A phenylalanine on one of the target's helices, with charged residues close by, gave this site its character. The target was a bacterial SMc04008-like domain-containing protein, and the binder was an 88-residue minibinder.

Target sequence: MTDPKTETIPDIRTASMAMSPDDIRNAEAAAFRRLLSHLAARPDVQNIELMNLAGFCRNCLANWYRDAATEAGHPIDKDAARLHVYGMPYEEWRALNQREATDDQKQAFERNRPQE

Starting binder: GPERYIEEFKRMSDEEQDEMMRILRRELRRARRALRRSGGRDPRLRRRYEALRRLFNDLKFHDDLGPGYAEDDEELRRLFRRLRRRLR

Folding the sequences together gives this model.
């Protein structure tokens, strides 16, 4: 039963239609915007904490966005990519939110950094 | 005192920074292979590898780690400037 108290049962295959390539790209973009919005709501989480946990940070996302923009034929500079990811100029975000990494965080970064 | 290489790096253009990182990554890969080929026991190869690794981390992640991460090491300053001269 997909809808309570209808007298017909919908064809399950109709409800699971395949996404077009554009639909997939739109869903991926919306998910990325949600990721950026989520990170913006957590300015307490430091980039070094993300790096040590997952191997990437907000600056990595900006670099990936810049690379993708170049690949799409629309190269942008590093400041523009950071503005997109942070929602404000990066230097402003850094002044408001960034704390100096602790010695333990720096040591963890050295142990966990991918080679090359 | 002499200018810190992080400040020199930050003033470079985006294109110069990208090329510097490409050169440094290539040198780091070569140093790692040489150290691995030696069985990890050659102190000169280890020192070179560690200097290149430290410089790479300083330049790539200075914004993430903060100003206290990059040490003002004369060996690393000389290495940075040697690599910078290759930008042309």
């Amino acid at each position: 039963m997909t809808d309570p108290k209808t007298e017909t049962i919908p064809d399950i295959r109709t409800a699971s239609m395949a996404m077009s390539p554009d639909d997939i790209r739109n869903a991926e973009a919306a998910a990325f915007r949600r990721l950026l919005s989520h990170l913006a709501a957590r300015p307490d989480v430091q980039n070094i904490e993300l790096m040590n946990l997952a191997g990437f940070c907000r600056n990595c996302l900006a670099n990936w966005y810049r690379d993708a923009a170049t690949e799409a034929g629309h190269p942008i500079d590093k400041d523009a990519a950071r503005l997109h990811v942070y929602g404000m100029p990066y230097e402003e975000w850094r002044a408001l939110n960034q704390r100096e990494a602790t010695d333990d965080q720096k040591q963890a970064f050295e142990r966990n950094r991918p080679q090359e | 005192g002499p200018e810190r290489y992080i400040e020199e790096f930050k003033r470079m253009s985006d294109e110069e920074q990208d090329e510097m990182m490409r050169i440094l990554r290539r040198e780091l890969r070569r140093a790692r292979r040489a150290l691995r080929r030696s069985g990890g026991r050659d102190p000169r190869l280890r020192r070179r590898y560690e200097a290149l690794r430290r410089l790479f981390n300083d330049l790539k992640f200075h914004d993430d780690l903060g100003p206290g991460y990059a040490e003002d090491d004369e060996e690393l300053r000389r290495l940075f400037r040697r690599l910078r001269r290759r930008l042309r």

All structures and outcomes here were computed, not measured.

That phenylalanine, target F109, initially met N57, F61 and L65 on binder helix 3. On binder helix 2, D18 paired with target R66 and K78. The starting binder served as the first running best.

## Variant 1

R32A, F56V and D63Y together were inferior by the score. Binder R32 and F56 had rested against the target's tail, while D63 formed salt bridges with target R82 and R94. The variant could not be placed reliably, perhaps because tyrosine cannot replace that charge pairing. The starting binder stayed.

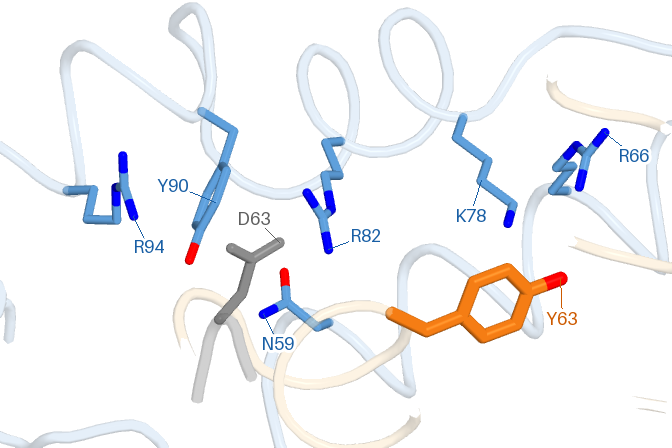
D63Y laid onto the earlier pose, with the old side chain gray, the new one orange, and target residues including R82, Y90 and R94 blue. Each close-up shows one of several predicted models, with close polar atoms joined by dashes; the text goes by what most predictions agree on, which may be fewer bonds.

## Variant 2

The predicted effect of R54K, N57S and D64V, all on helix 3, was positive. Binder K54 reached target R113, where arginine had made no steady contact, and S57 preserved the contacts with target F109 and R113. V64 traded a hydrogen bond to target N59 for packing against I48, plausibly a better home for a nonpolar group. All three were carried forward, their contributions unresolved.

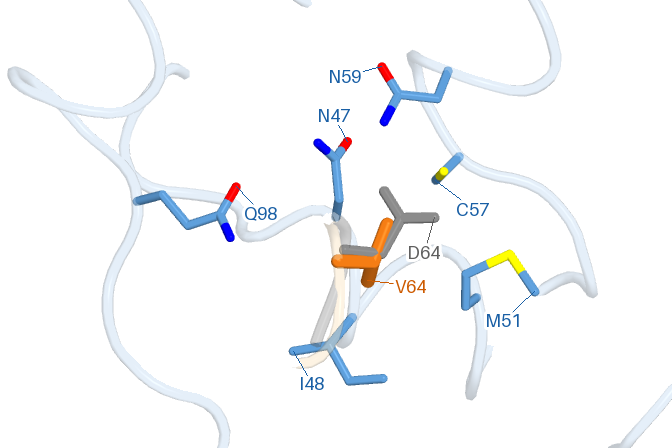
D64V beside target N47, I48 and N59.

## Variant 3

Q17E with G66N scored as inferior to the running best. Binder E17 turned a hydrogen bond with target K78 into a salt bridge, and loop residue N66 newly touched target E100 and A101. These apparent gains did not explain the result, and neither substitution was kept.

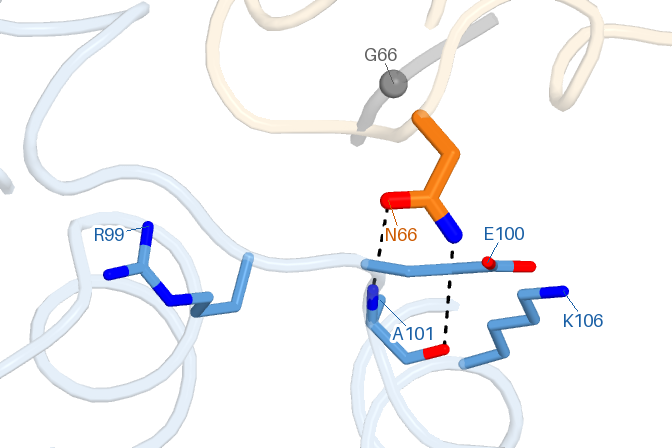
G66N near target E100 and A101.

## Variant 4

R4G, F56L and D58Y proved superior by the score and entered the running best. On helix 3, binder Y58 exchanged a salt bridge to target R113 for packing against F109 and E110, plus a hydrogen bond to E110. A ring bearing a hydroxyl may suit that mixed surface. Binder L56 gained contact with target E116, while position 4 remained outside the interface.

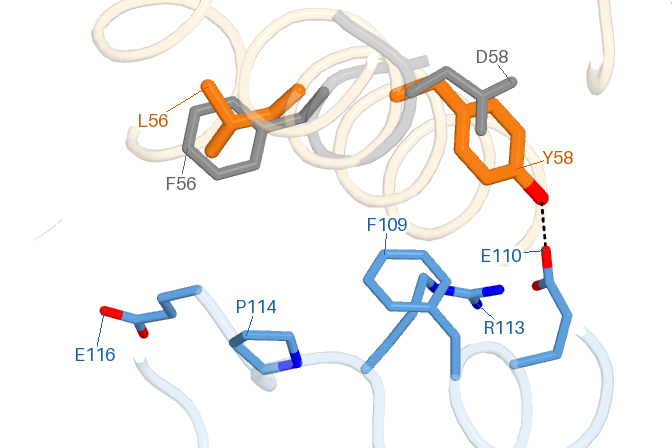
D58Y and F56L with target F109, E110, R113 and E116.

## Variant 5

D14R and V64I had a strongly negative predicted effect and were dropped. Binder I64 touched target N47 and I48 just as valine had. On helix 2, R14 lost aspartate's contacts with target K78 and brought positive charge near target R66, while binder Q17 and D18 also let go of K78. Repulsion seemed the likelier cause.

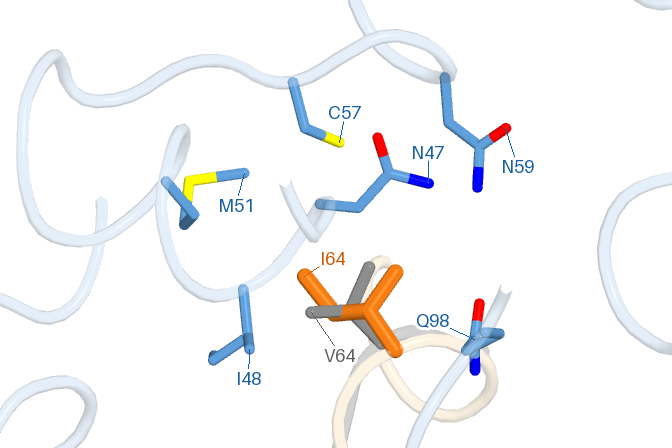
V64I beside target N47 and I48.

## Variant 6

With D18N, E50K and S57E, the design was far inferior by the score. No dependable pose emerged. Neutralizing binder D18 probably sacrificed its salt bridges to target R66 and K78, and glutamate may have crowded serine's place against target F109. Binder E50 had only grazed target R113. The running best stood.

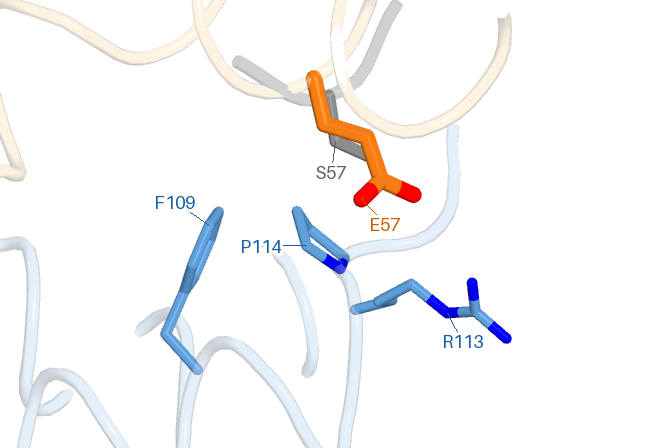
S57E with target F109, R113 and P114.

## Variant 7

For Y58F, F61D and L65Y, the predicted effect was strongly negative, and none was retained. All three original binder residues had touched target F109, with F61 also against target M51, C60 and P114. The variant's placement was uncertain, but putting a carboxylate in that nonpolar patch was a plausible penalty.

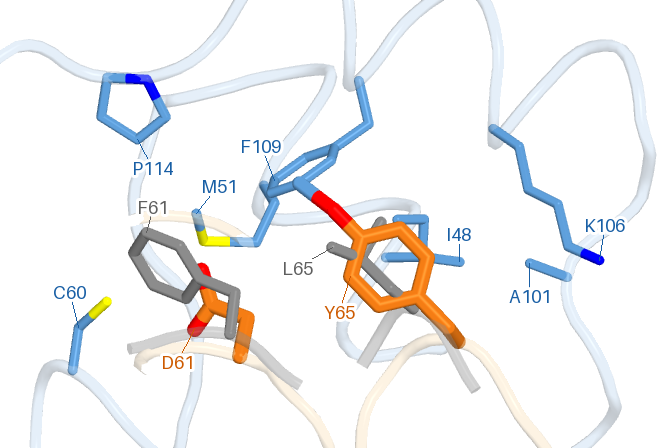
L65Y and F61D among target M51, C60 and F109.

## Variant 8

L24I plus K60Q was superior by the score and became the running best. Binder position 24 made no steady target contact before or after, and Q60, on helix 3, only brushed target C60, N63 and E116, which lysine had not engaged. Elsewhere, binder R25 gained a salt bridge to target E116 and S57 a hydrogen bond to target R113, so the benefit may have been indirect.

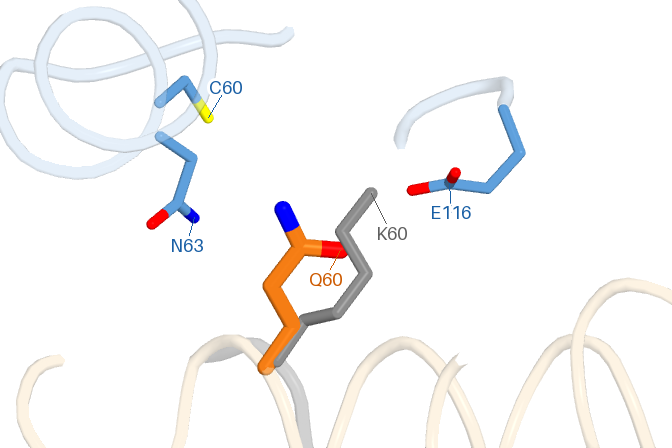
K60Q near target C60, N63 and E116.

## Variant 9

A large negative predicted effect followed D18H, R53Y and Y58S. Binder H18 lost both of aspartate's salt bridges, Y53 still lay against target R113 but lacked the backbone hydrogen bond, and S58 no longer reached target F109 or E110. New contacts elsewhere apparently could not compensate, and the set was discarded.

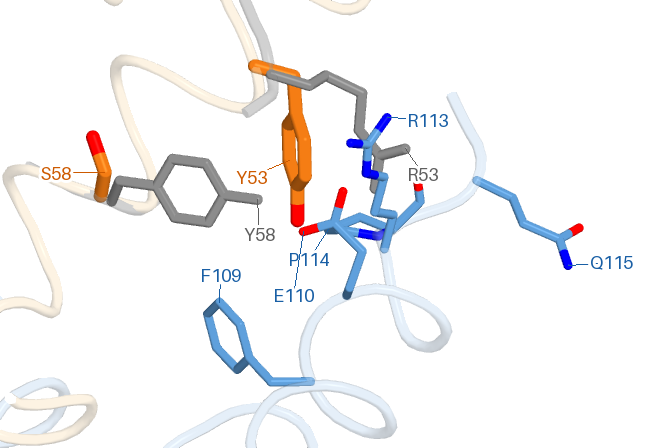
R53Y and Y58S with target F109, E110 and R113.

## Variant 10

The score placed D14I, D18Y and Y69F as far inferior, leaving the running best unchanged. No trustworthy pose was found. The binder had lost two acids facing target K78, along with the hydroxyl through which loop residue Y69 presumably bonded to target E110. Any of these losses could have mattered.

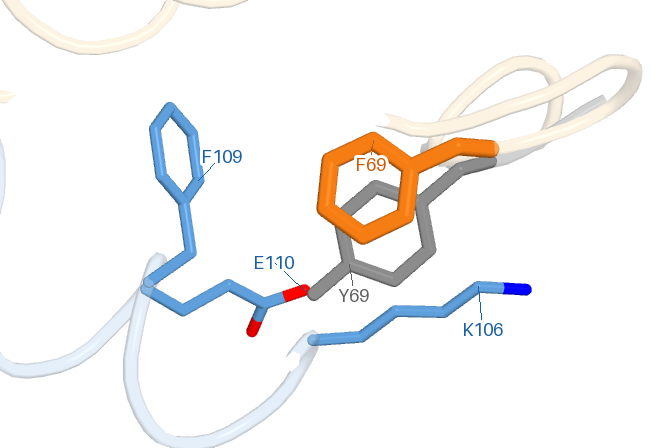
Y69F beside target K106 and E110.

## Variant 11

R53A, Q60M and D63N were negative in predicted effect and were not adopted. Binder N63 still touched target Y90 but lost the salt bridge to target R82, suggesting that charge mattered beyond shape. A53 gave up the hydrogen bond to the backbone of target R113, and M60 lost glutamine's faint contacts.

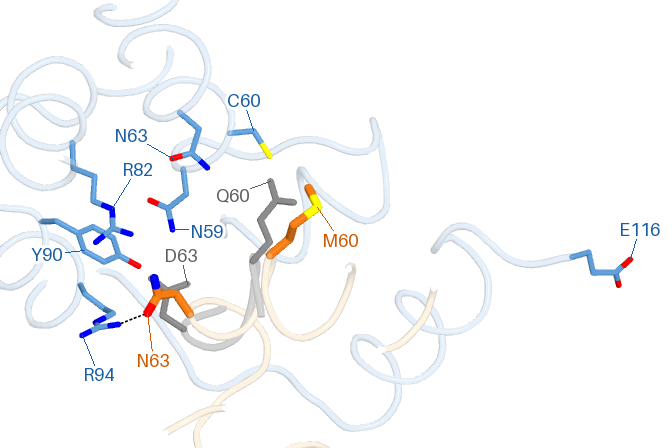
D63N and Q60M with target N63, R82, Y90 and R94.

## Variant 12

Combining V64K, L65F and Y69E gave a design far inferior by the score, and it was set aside. Without a reliable pose, the reasons stayed tentative. Lysine put a charge where binder V64 had met target I48, phenylalanine added bulk near target F109, and binder E69 risked repelling target E110.

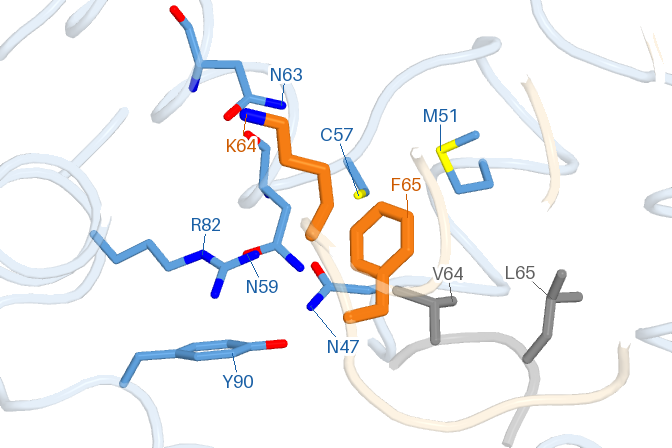
V64K and L65F laid onto the earlier pose, with target N47, M51 and N59.

## Variant 13

The predicted effect of D14Q and S57L was sharply negative, so both were dropped. Binder Q14 still touched target K78, but neighbouring D18 lost its salt bridge to that lysine. L57 stayed against target F109 and reached P114, while losing serine's packing and hydrogen bond with target R113. Both polar attachments may have suffered.

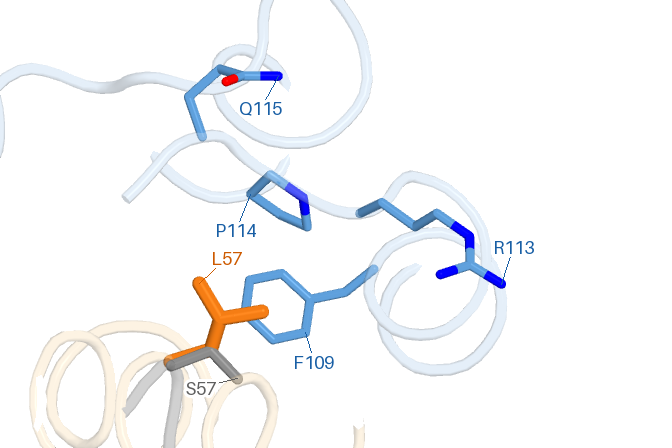
S57L among target F109, R113 and P114.

## Variant 14

D18T with F61R was far inferior by the score and went no further. The binder could not be positioned with confidence. Threonine lacked the charge that had paired with target R66 and K78, and arginine probably fitted poorly in the hydrophobic patch around target M51 and F109.

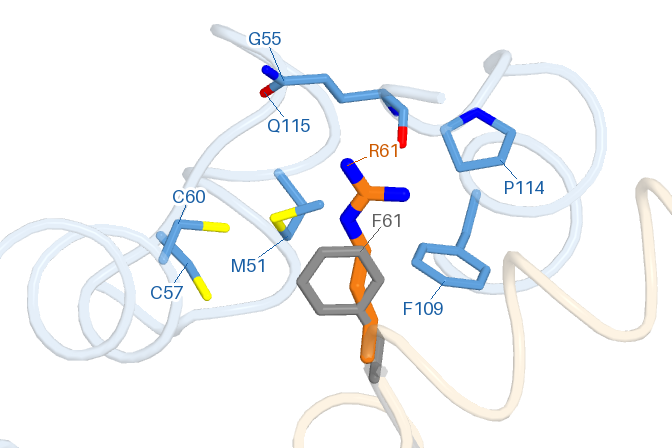
F61R with target M51, C57, C60 and F109.

## Variant 15

R25N, L28D and K54R produced a strongly negative predicted effect and were rejected. On helix 2, binder N25 lost the salt bridge to target E116, and D28 lost leucine's packing there, possibly through repulsion between acids. Binder R54 only skimmed target R113, and R53 and L56 also shed contacts, suggesting a looser hold on the target's tail.

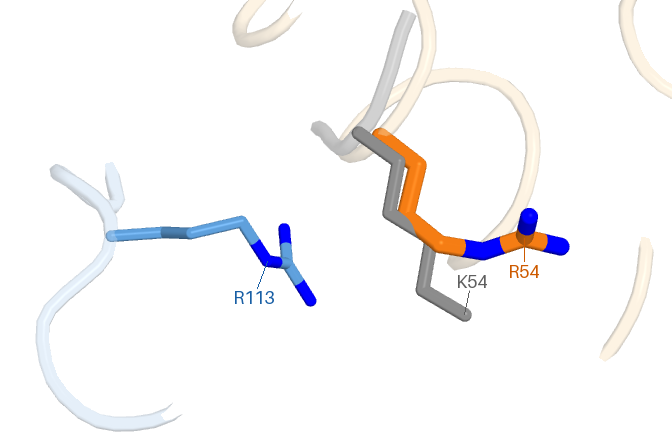
K54R beside target R113.

## Variant 16

By the score, K54R, S57I and Y58R were inferior, and the running best held. Binder R58 formed a salt bridge with target E110 but surrendered tyrosine's packing against target F109. R54 and I57 both lost target R113, and the new contacts apparently did not repay these losses.

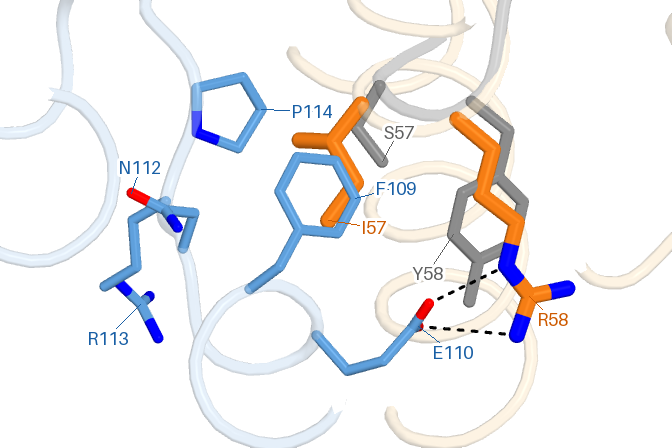
S57I and Y58R with target F109, E110 and R113.

## The overall best

Variant 8 was the overall best, far superior to the start by the score and with a confidently predicted interface. It carried R4G, L24I, R54K, F56L, N57S, D58Y, K60Q and D64V.

Final binder: GPEGYIEEFKRMSDEEQDEMMRIIRRELRRARRALRRSGGRDPRLRRRYEALRKLLSYLQFHDVLGPGYAEDDEELRRLFRRLRRRLR

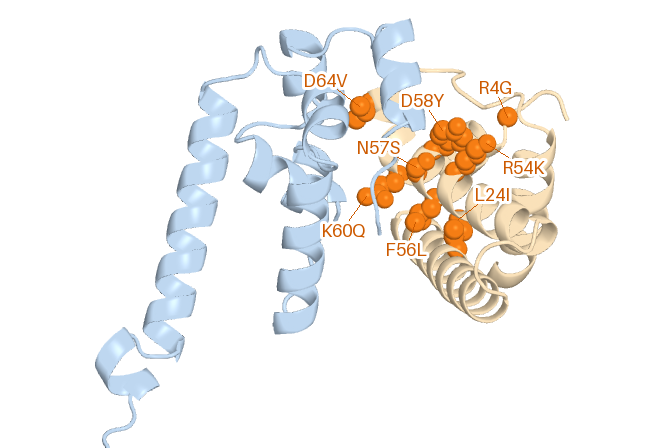
The final complex, with the target pale blue, the binder pale orange and side chains that differ from the start as orange spheres.

## What the target wanted

Because substitutions always came in groups, these preferences are inferences. The predictions favored a largely nonpolar centre on binder helix 3, with Y58, F61 and L65 around target F109 and V64 against target I48. Beside it they favored a small hydrogen-bonding serine at binder position 57.

Around that centre, they favored acids at binder positions 14, 18 and 63, facing target K78, R66 and R82, and a tyrosine at 69 bonding to target E110. Binder R53 and K54 lay against target R113, while binder R25, L28 and L56 held target E116.

The predictions argued against removing those acids, introducing charge at binder positions 28, 61 or 64, enlarging S57, or giving up the ring of Y58.